# Swapping side chains on a nanobody against a DUF559 protein

Our target is a DUF559 domain-containing protein from Myxococcia.

Target sequence: MKRKRVKPILRQRAAELRKNETSTEIVLWKYLRKKRMCGLTFRRQHPIGDFIVDFYCPKIGLVIELDGLVHKTQQERDVERSRLLQAIGCTIIRFENHLVFEQLDLVLGNIRTVCLALSSKG

Starting nanobody, numbered sequentially like the target: QVQLQESGGGLVQPGGSLRLSCAASGRTFSNNAMSWFRQAPGKEREFVATAAGIVVNSFYADSVQGRFTVSRDNAKNTVYLQMNSLKPEDTAVYYCAISGAGRPPYLYDYWGQGTQVTVSS

The predicted pose of the binder on its target:
Amino acid sequence: MKRKRVKPILRQRAAELRKNETSTEIVLWKYLRKKRMCGLTFRRQHPIGDFIVDFYCPKIGLVIELDGLVHKTQQERDVERSRLLQAIGCTIIRFENHLVFEQLDLVLGNIRTVCLALSSKG
Amino acid sequence: QVQLQESGGGLVQPGGSLRLSCAASGRTFSNNAMSWFRQAPGKEREFVATAAGIVVNSFYADSVQGRFTVSRDNAKNTVYLQMNSLKPEDTAVYYCAISGAGRPPYLYDYWGQGTQVTVSS
């Protein structure tokens, strides 16, 4: 896969967002960092295309997004964002923020299952 | 005590269809990932499909993509595998599995006993 150059402004913005991450992002990052999720490398607040995504695994093209309380009814933008990320070759999964606190084990289990599925090649 | 019971297996001709069911009892699994695996004689158990639960996405092994459809009915605590355009290579024991707290190396906490699918002329 050819590496895309990240625009300088997006790289700077991603660094700023990593300093201001939410408590849900902090909790989930604890389980994704240092290859803790299925031995895969994840990056947080990662610039990809024209977007900054919450978490990204390059090896399997997986984007994980946390729909926070400020993710209002933005379903039309979510569909367009997903379409554009899919055109780059990404799979996008989304979790509501409250599930990270209320059902963390199920959120992690879902992520592990997706990682397994995307890593499987027939 | 949690129990998973697969059903719907059998003998079918190539090109045929089968629908597998896996009913879970003992507790509710509304948000747990429910997955299908299969194992042919002399081979390692392999992933087939998953209905991830919290996320709406379903995922498939490349070998079954476009032919198999996983679905779930949370009211019945049941996951399904619709298998179309079956090939002899699909012959295997099919297992359902449900993730729970899932600690490595055990991604799935619950497994069924399996149901035999045989695709033969």
């Amino acid at each position: 896969m050819k590496r895309k150059r990240v625009k300088p402004i997006l790289r700077q913005r991603a660094a700023e967002l990593r300093k201001n991450e939410t408590s849900t992002e902090i909790v989930l990052w604890k389980y994704l960092r240092k290859k803790r999720m299925c031995g895969l490398t994840f990056r947080r607040q990662h610039p990809i295309g024209d977007f900054i995504v919450d978490f990204y695994c390059p090896k399997i093209g997986l984007v994980i997004e946390l729909d926070g309380l400020v993710h209002k009814t933005q379903q039309e933008r979510d569909v367009e964002r997903s379409r554009l990320l899919q055109a780059i070759g990404c799979t996008i999964i989304r979790f509501e923020n409250h599930l990270v606190f209320e059902q963390l084990d199920l959120v992690l289990g879902n992520i592990r299952t997706v990682c397994l599925a995307l890593s499987s090649k027939g | 005590q949690v129990q998973l019971q697969e059903s719907g297996g059998g003998l079918v001709q190539p090109g045929g269809s089968l629908r597998l069911s896996c009913a879970a009892s003992g507790r509710t699994f509304s948000n747990n990932a429910m997955s299908w695996f299969r194992q042919a004689p002399g081979k390692e158990r392999e992933f087939v499909a998953t209905a991830a639960g919290i996320v709406v996405n379903s995922f498939y092994a490349d070998s079954v993509q476009g032919r198999f459809t996983v679905s779930r009915d949370n009211a019945k605590n049941t996951v399904y595998l619709q298998m179309n355009s079956l090939k002899p290579e699909d012959t295997a024991v099919y297992y359902c599995a449900i993730s729970g707290a899932g600690r490595p190396p055990y991604l799935y906490d619950y497994w069924g006993q399996g149901t035999q699918v045989t695709v033969s002329s």

Every structure and every change in binding here comes from prediction, not measurement.

## N31S + I54K

We begin with N31S + I54K, and this mutant is predicted to bind far more weakly than the starting nanobody. Originally, N31 in CDR1 hydrogen-bonds to target Q103, while I54 in CDR2 rests against target F95, L106, V107 and N110. The mutant has no reliable pose, so we cannot read its contacts. A charged lysine in that largely hydrophobic patch is a plausible culprit. The starting nanobody remains our working design.

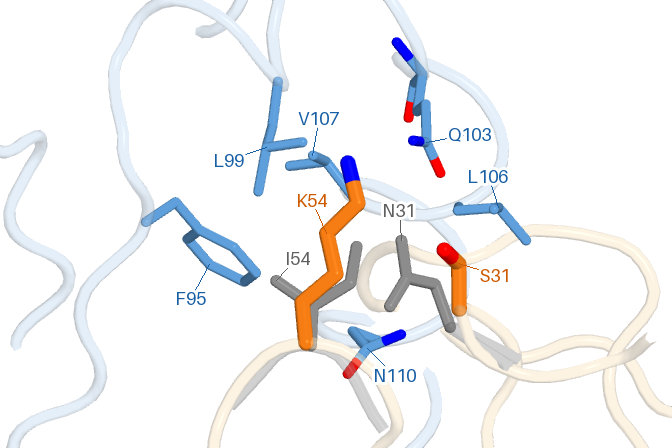
I54K and N31S laid onto the starting pose near target F95, Q103, L106 and N110, with old side chains gray, new ones orange and target residues blue. In every panel, a dashed line is a polar contact in that particular model; only those that persist from model to model count as bonds in the text.

## A52L + A101G

With A52L + A101G, the mutant comes out ahead in the prediction. In CDR2, A52 offered a backbone hydrogen bond to target N110; leucine instead packs against N110, T113 and V114 along a target helix. Binder G53 gains a backbone bond to N110 as V55 loses one. Position 101, in CDR3, only grazes the target either way, so the added packing is the likelier explanation. Both swaps enter the working design.

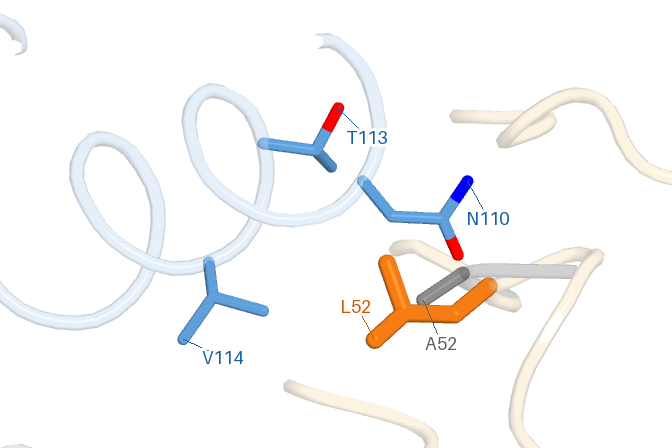
A52L beside target N110, T113 and V114.

## L52F + G53P + V55G

The CDR2 mutant L52F + G53P + V55G is expected to be a much weaker binder, and no trustworthy pose emerges. Phenylalanine may be too large where leucine fitted, proline restricts the backbone where G53 bonded to target N110, and glycine removes the side chain that touched target F95. Any of these could matter, and we keep none.

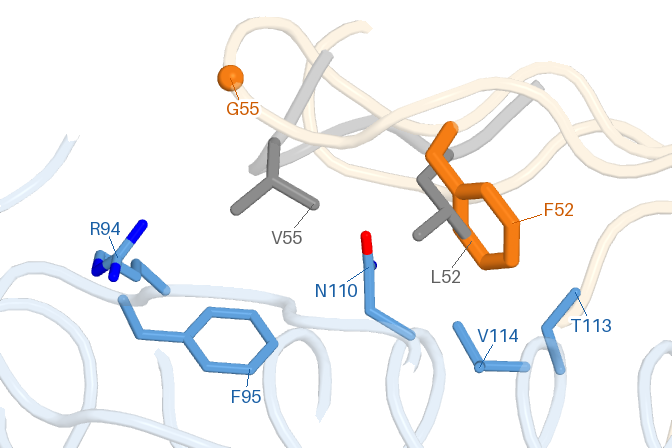
L52F and V55G laid onto the working design's pose near target F95, N110, T113 and V114.

## G101L + G102N + L107V

In CDR3, G101L + G102N + L107V falls behind in the prediction. L101 now touches target D105, and N102 lies against target L108 and R112, but the backbone bond from G102 to R112 is gone. The shorter V107 also gives up leucine's contacts with target R112 and L116. The new contacts apparently fail to repay those losses, and the working design stands.

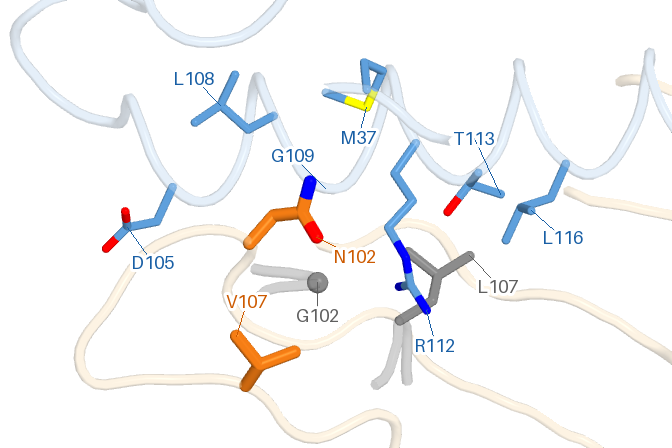
G102N and L107V near target L108, R112 and L116.

## S35L + F59Y

For S35L + F59Y, predicted binding is essentially unchanged. L35 in CDR1 packs against target T113, which serine only brushed. In CDR2, tyrosine keeps F59's contacts with target T91, V114 and A117 but misses L118. Meanwhile, CDR3 gains bonds to target D105 and Y31 and loses a contact with L116. Gains and losses may cancel, and neither swap is adopted.

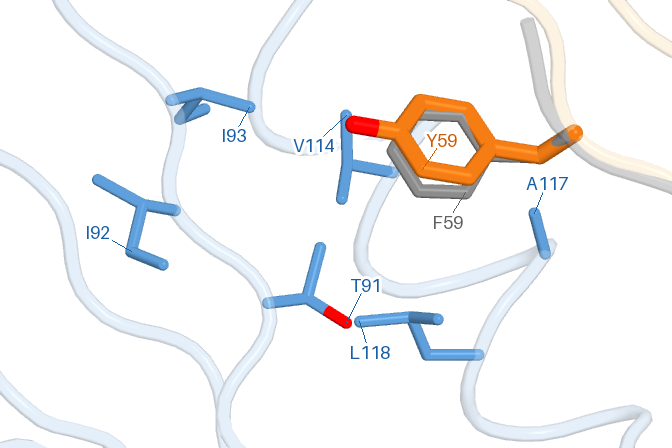
F59Y beside target T91, V114, A117 and L118.

## I54Y + V55F

The mutant I54Y + V55F is predicted to bind much more weakly. Y54 touches target F95 and L99 but abandons L106, V107 and N110, including the backbone bond to N110. F55 extends valine's contact with F95 to target I93 and R94. Farther off, binder N31 and D62 lose their polar links to target Q103 and K121. The two rings probably unseat the loop, so we discard them.

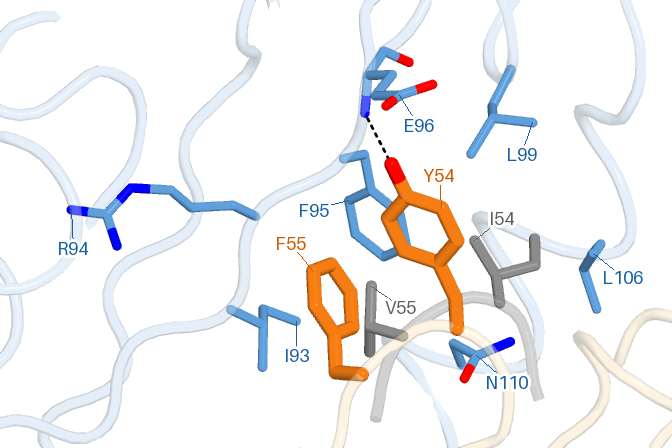
I54Y and V55F near target I93, R94, F95, L99 and L106.

## L52N + S99W

L52N + S99W lands far behind in the prediction. Asparagine, close to leucine in size but polar, holds none of its contacts with target N110, T113 and V114, and binder T50 loses T113 too. In CDR3, tryptophan presses on target L106 and G109, which serine barely reached. Lost packing at 52 is a reasonable suspect, though the bulky tryptophan may share the blame. The working design is unchanged.

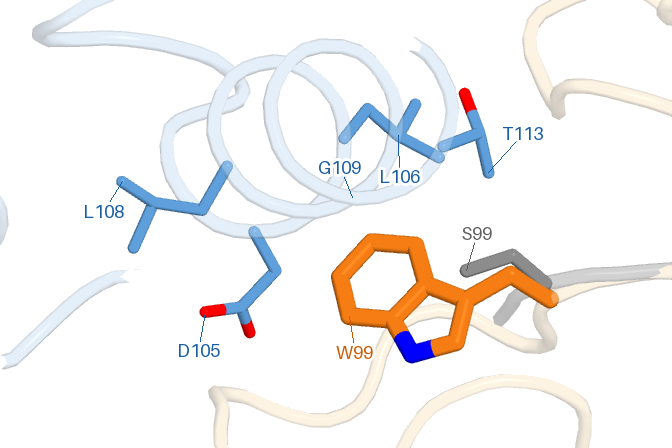
S99W beside target L106, G109 and T113.

## I54L + V55T

Now take I54L + V55T, which is expected to be a stronger binder. Leucine preserves all of isoleucine's contacts, including the backbone bond to target N110, and also reaches target L99. Threonine, shaped much like valine, stays against target F95. Binder G102 also gains a backbone-to-backbone bond with target D105. Leucine's different branching may suit this patch better, although the swaps are not separated. This becomes the working design.

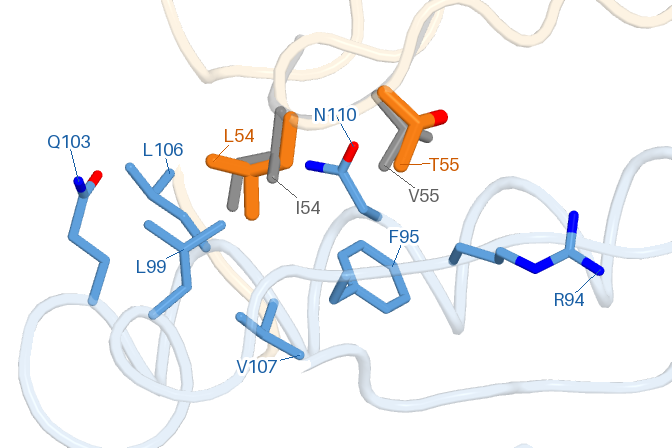
I54L and V55T near target F95, L99, L106, V107 and N110.

## L54I + G101K

Prediction puts L54I + G101K behind the working design. Returning to isoleucine gives up target L99, and the bond between binder G102 and target D105 disappears. K101 touches D105 more closely than glycine did, but forms no salt bridge despite the opposite charges. The result fits a preference for leucine at 54, though lysine could also be responsible. We stay with L54 and G101.

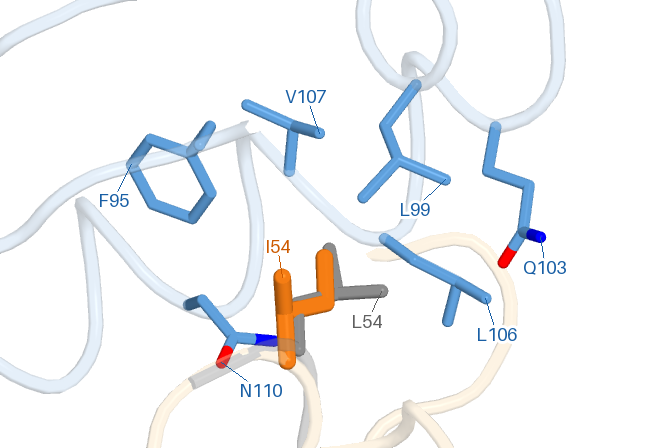
L54I among target F95, L99, L106 and V107.

## N31D + S35T

In CDR1, N31D + S35T is predicted to bind more weakly. Aspartate retains the backbone bond to target N110 but loses asparagine's bond to target Q103, while threonine, like serine, only skims target T113. Over in CDR3, G102 loses its backbone bonds to target D105 and R112. That indirect loss may be the real cost, and we pass on both swaps.

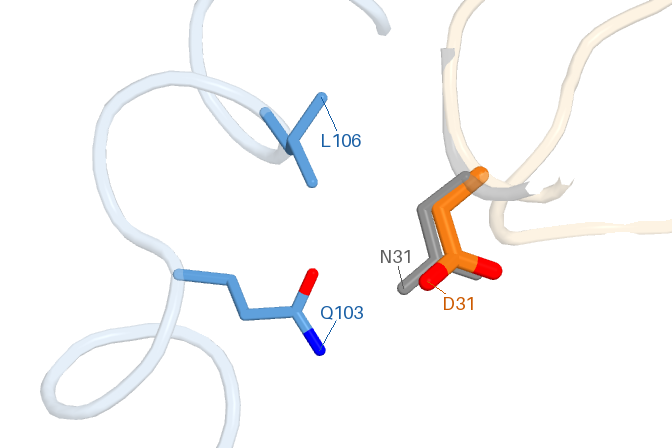
N31D near target Q103 and L106.

## S35A + L54I + P105L

We expect a much weaker binder from S35A + L54I + P105L. Isoleucine again misses target L99. Binder positions 35 and 105, previously in glancing contact with target T113 and R112 respectively, now make no lasting contact. These small changes do not explain so large a drop. None is carried forward.

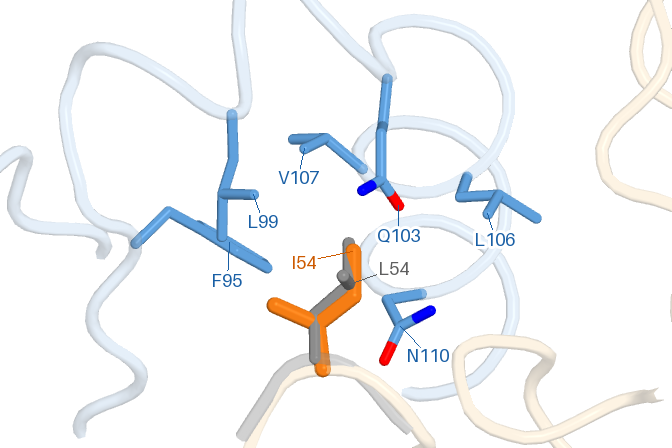
L54I beside target F95, L99, L106 and N110.

## N32M + P104V

N32M + P104V comes out behind in the prediction. In CDR1, N32 sat against target L106, yet the more hydrophobic methionine hardly reaches it. In CDR3, valine loses proline's faint contact with target R112, and binder F59 also slips off target A117. A greasier side chain seems of little use unless it fits, so we keep the working design.

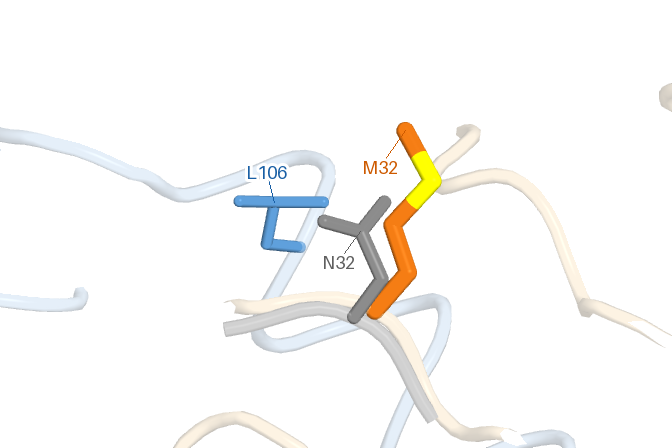
N32M next to target L106.

## N31V + Y106G

With N31V + Y106G, the nanobody is predicted to bind far more weakly. Valine trades the hydrogen bond to target Q103 for packing against target L106, keeping the backbone bond to N110. Binder position 106 only brushes target R112 before and after, but CDR3 shifts: it gains contacts with target L104 and L108, while G102 loses its bond to R112. Perhaps the tyrosine supports the loop's shape. We drop both swaps.

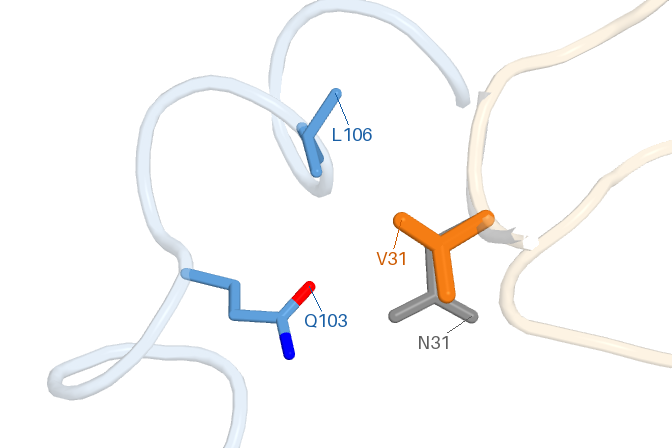
N31V near target Q103 and L106.

## P105G + Y108L

The CDR3 mutant P105G + Y108L comes out about level in the prediction. P105 had a marginal contact with target R112, and Y108 lay against target L116; neither replacement holds a stable contact. Binder F59 loses target A117 as well, but G102 and R103 make new backbone bonds to target D105, which may compensate. The working design stays.

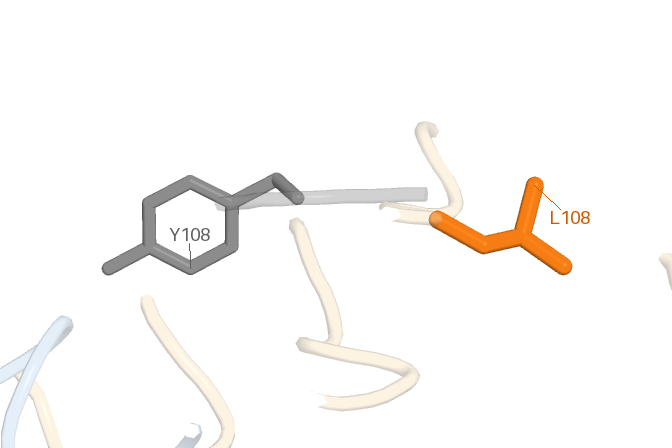
Y108L with the previous binder laid onto the new pose, where no target residue is near enough to draw.

## F59Y + G102I

F59Y + G102I is expected to be a weaker binder. Here tyrosine keeps all of phenylalanine's contacts, with target T91, V114, A117 and L118. Isoleucine gains packing against target L108 but forfeits glycine's backbone bonds to D105 and R112, and binder Y60 loses its bond to target K121. Since F59Y also appears in a neutral mutant, suspicion falls mainly on G102I. Neither is kept.

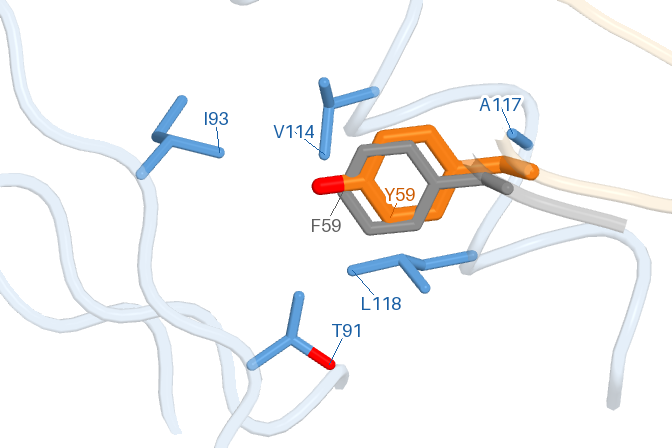
F59Y against target T91, V114, A117 and L118.

## L54W + N57F

In CDR2, L54W + N57F is predicted to bind much more weakly, with no dependable pose to inspect. Tryptophan may overfill leucine's site around target F95, L106 and V107. N57 lay against target I93 and hydrogen-bonded to the backbone of I92, a bond that a phenylalanine side chain cannot make. We keep L54 and N57.

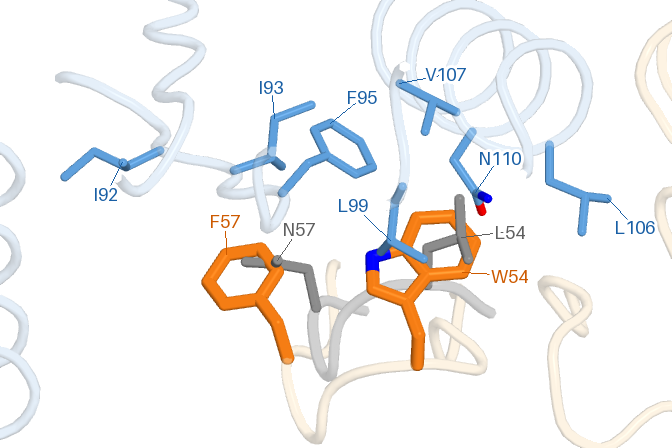
L54W and N57F near target I92, I93, F95, L106 and V107.

## F59D + G101S

The prediction leaves F59D + G101S far behind. Aspartate forms a salt bridge with target K121 but surrenders the ring's packing against T91, V114, A117 and L118. Binder N32, L52 and T55 lose contacts too, while S101 remains as peripheral as glycine. The salt bridge is probably a poor exchange for that hydrophobic surface, and the working design holds.

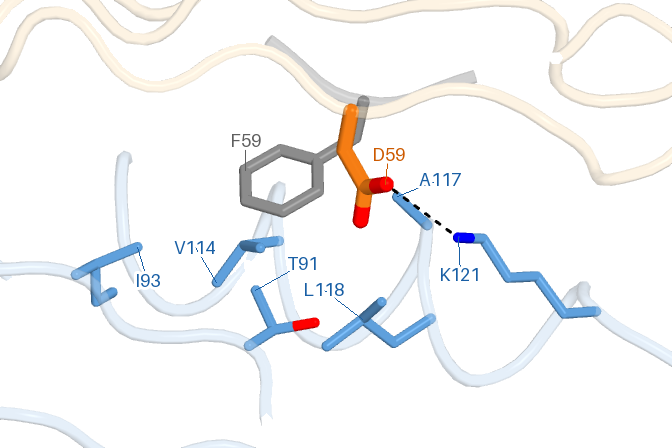
F59D near target T91, V114, A117, L118 and K121.

## N31G + S99D + P104E

The mutant N31G + S99D + P104E is predicted to bind more tightly. Glycine loses the bond to target Q103, apparently an affordable loss, and keeps the backbone bond to N110. Where serine made only light contact, D99 packs against target G109 and forms a salt bridge with R112. E104 adds a backbone bond to R112, which proline only grazed, and binder Y108 gains target T113. Better engagement of that arginine is the likely benefit, though no swap is tested alone. We keep all three.

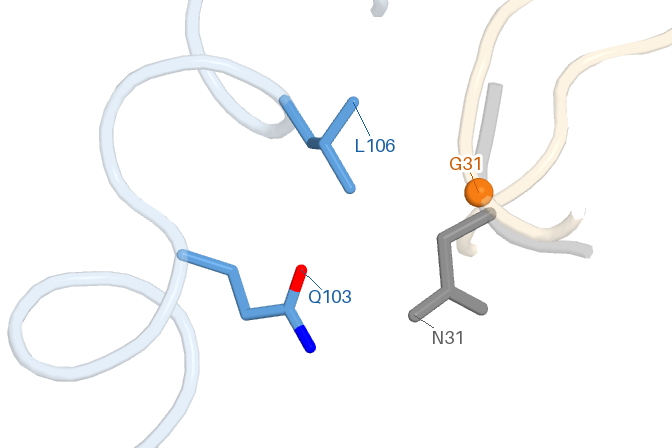
N31G near target Q103 and L106.

## What this target wants from a binder

That last mutant is our best design, and it is expected to be a far stronger binder than the starting nanobody. It carries N31G, A52L, I54L, V55T, S99D, A101G and P104E.

Final sequence: QVQLQESGGGLVQPGGSLRLSCAASGRTFSGNAMSWFRQAPGKEREFVATALGLTVNSFYADSVQGRFTVSRDNAKNTVYLQMNSLKPEDTAVYYCAIDGGGREPYLYDYWGQGTQVTVSS

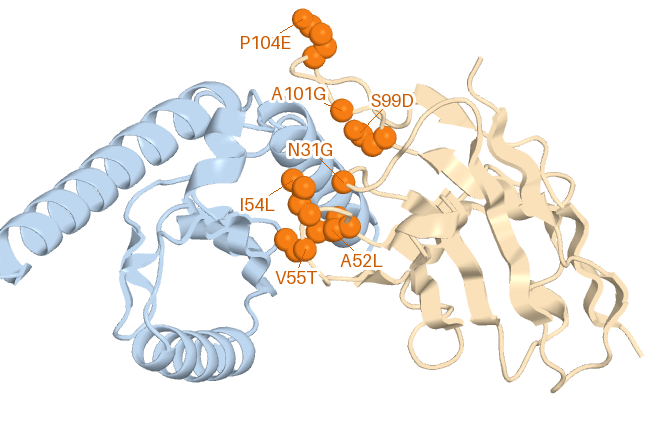
The final complex, with the target pale blue, the binder pale orange and side chains that differ from the start as orange spheres.

The predictions favor close hydrophobic packing from CDR2. That means leucine at binder position 52 against target N110, T113 and V114, and leucine at 54 against F95, L106 and V107, with a compact neighbor such as T55. Position 59 suits an aromatic ring over target T91, V114, A117 and L118; phenylalanine serves, and tyrosine may be tolerated.

Around that core, they favor polar anchors. The backbones of binder G31, G53 and L54 bond to target N110. In CDR3, an acidic residue at 99 pairs with target R112, and glycine at 102 bonds through its backbone to D105 and R112. Binder R103 and framework D62 add salt bridges to target D105 and K121 respectively, while binder L107 covers target L116.

What should we avoid? Mutants with aromatic rings at 52 or 54, asparagine at 52, lysine at 54 or aspartate at 59 all fall far behind in the prediction, and those replacing G102 also lose ground. Each of these swaps came with others, so the individual lessons are inferences. Overall, the predictions favor side chains that fit the hydrophobic patches without crowding them and leave the backbone free to bond.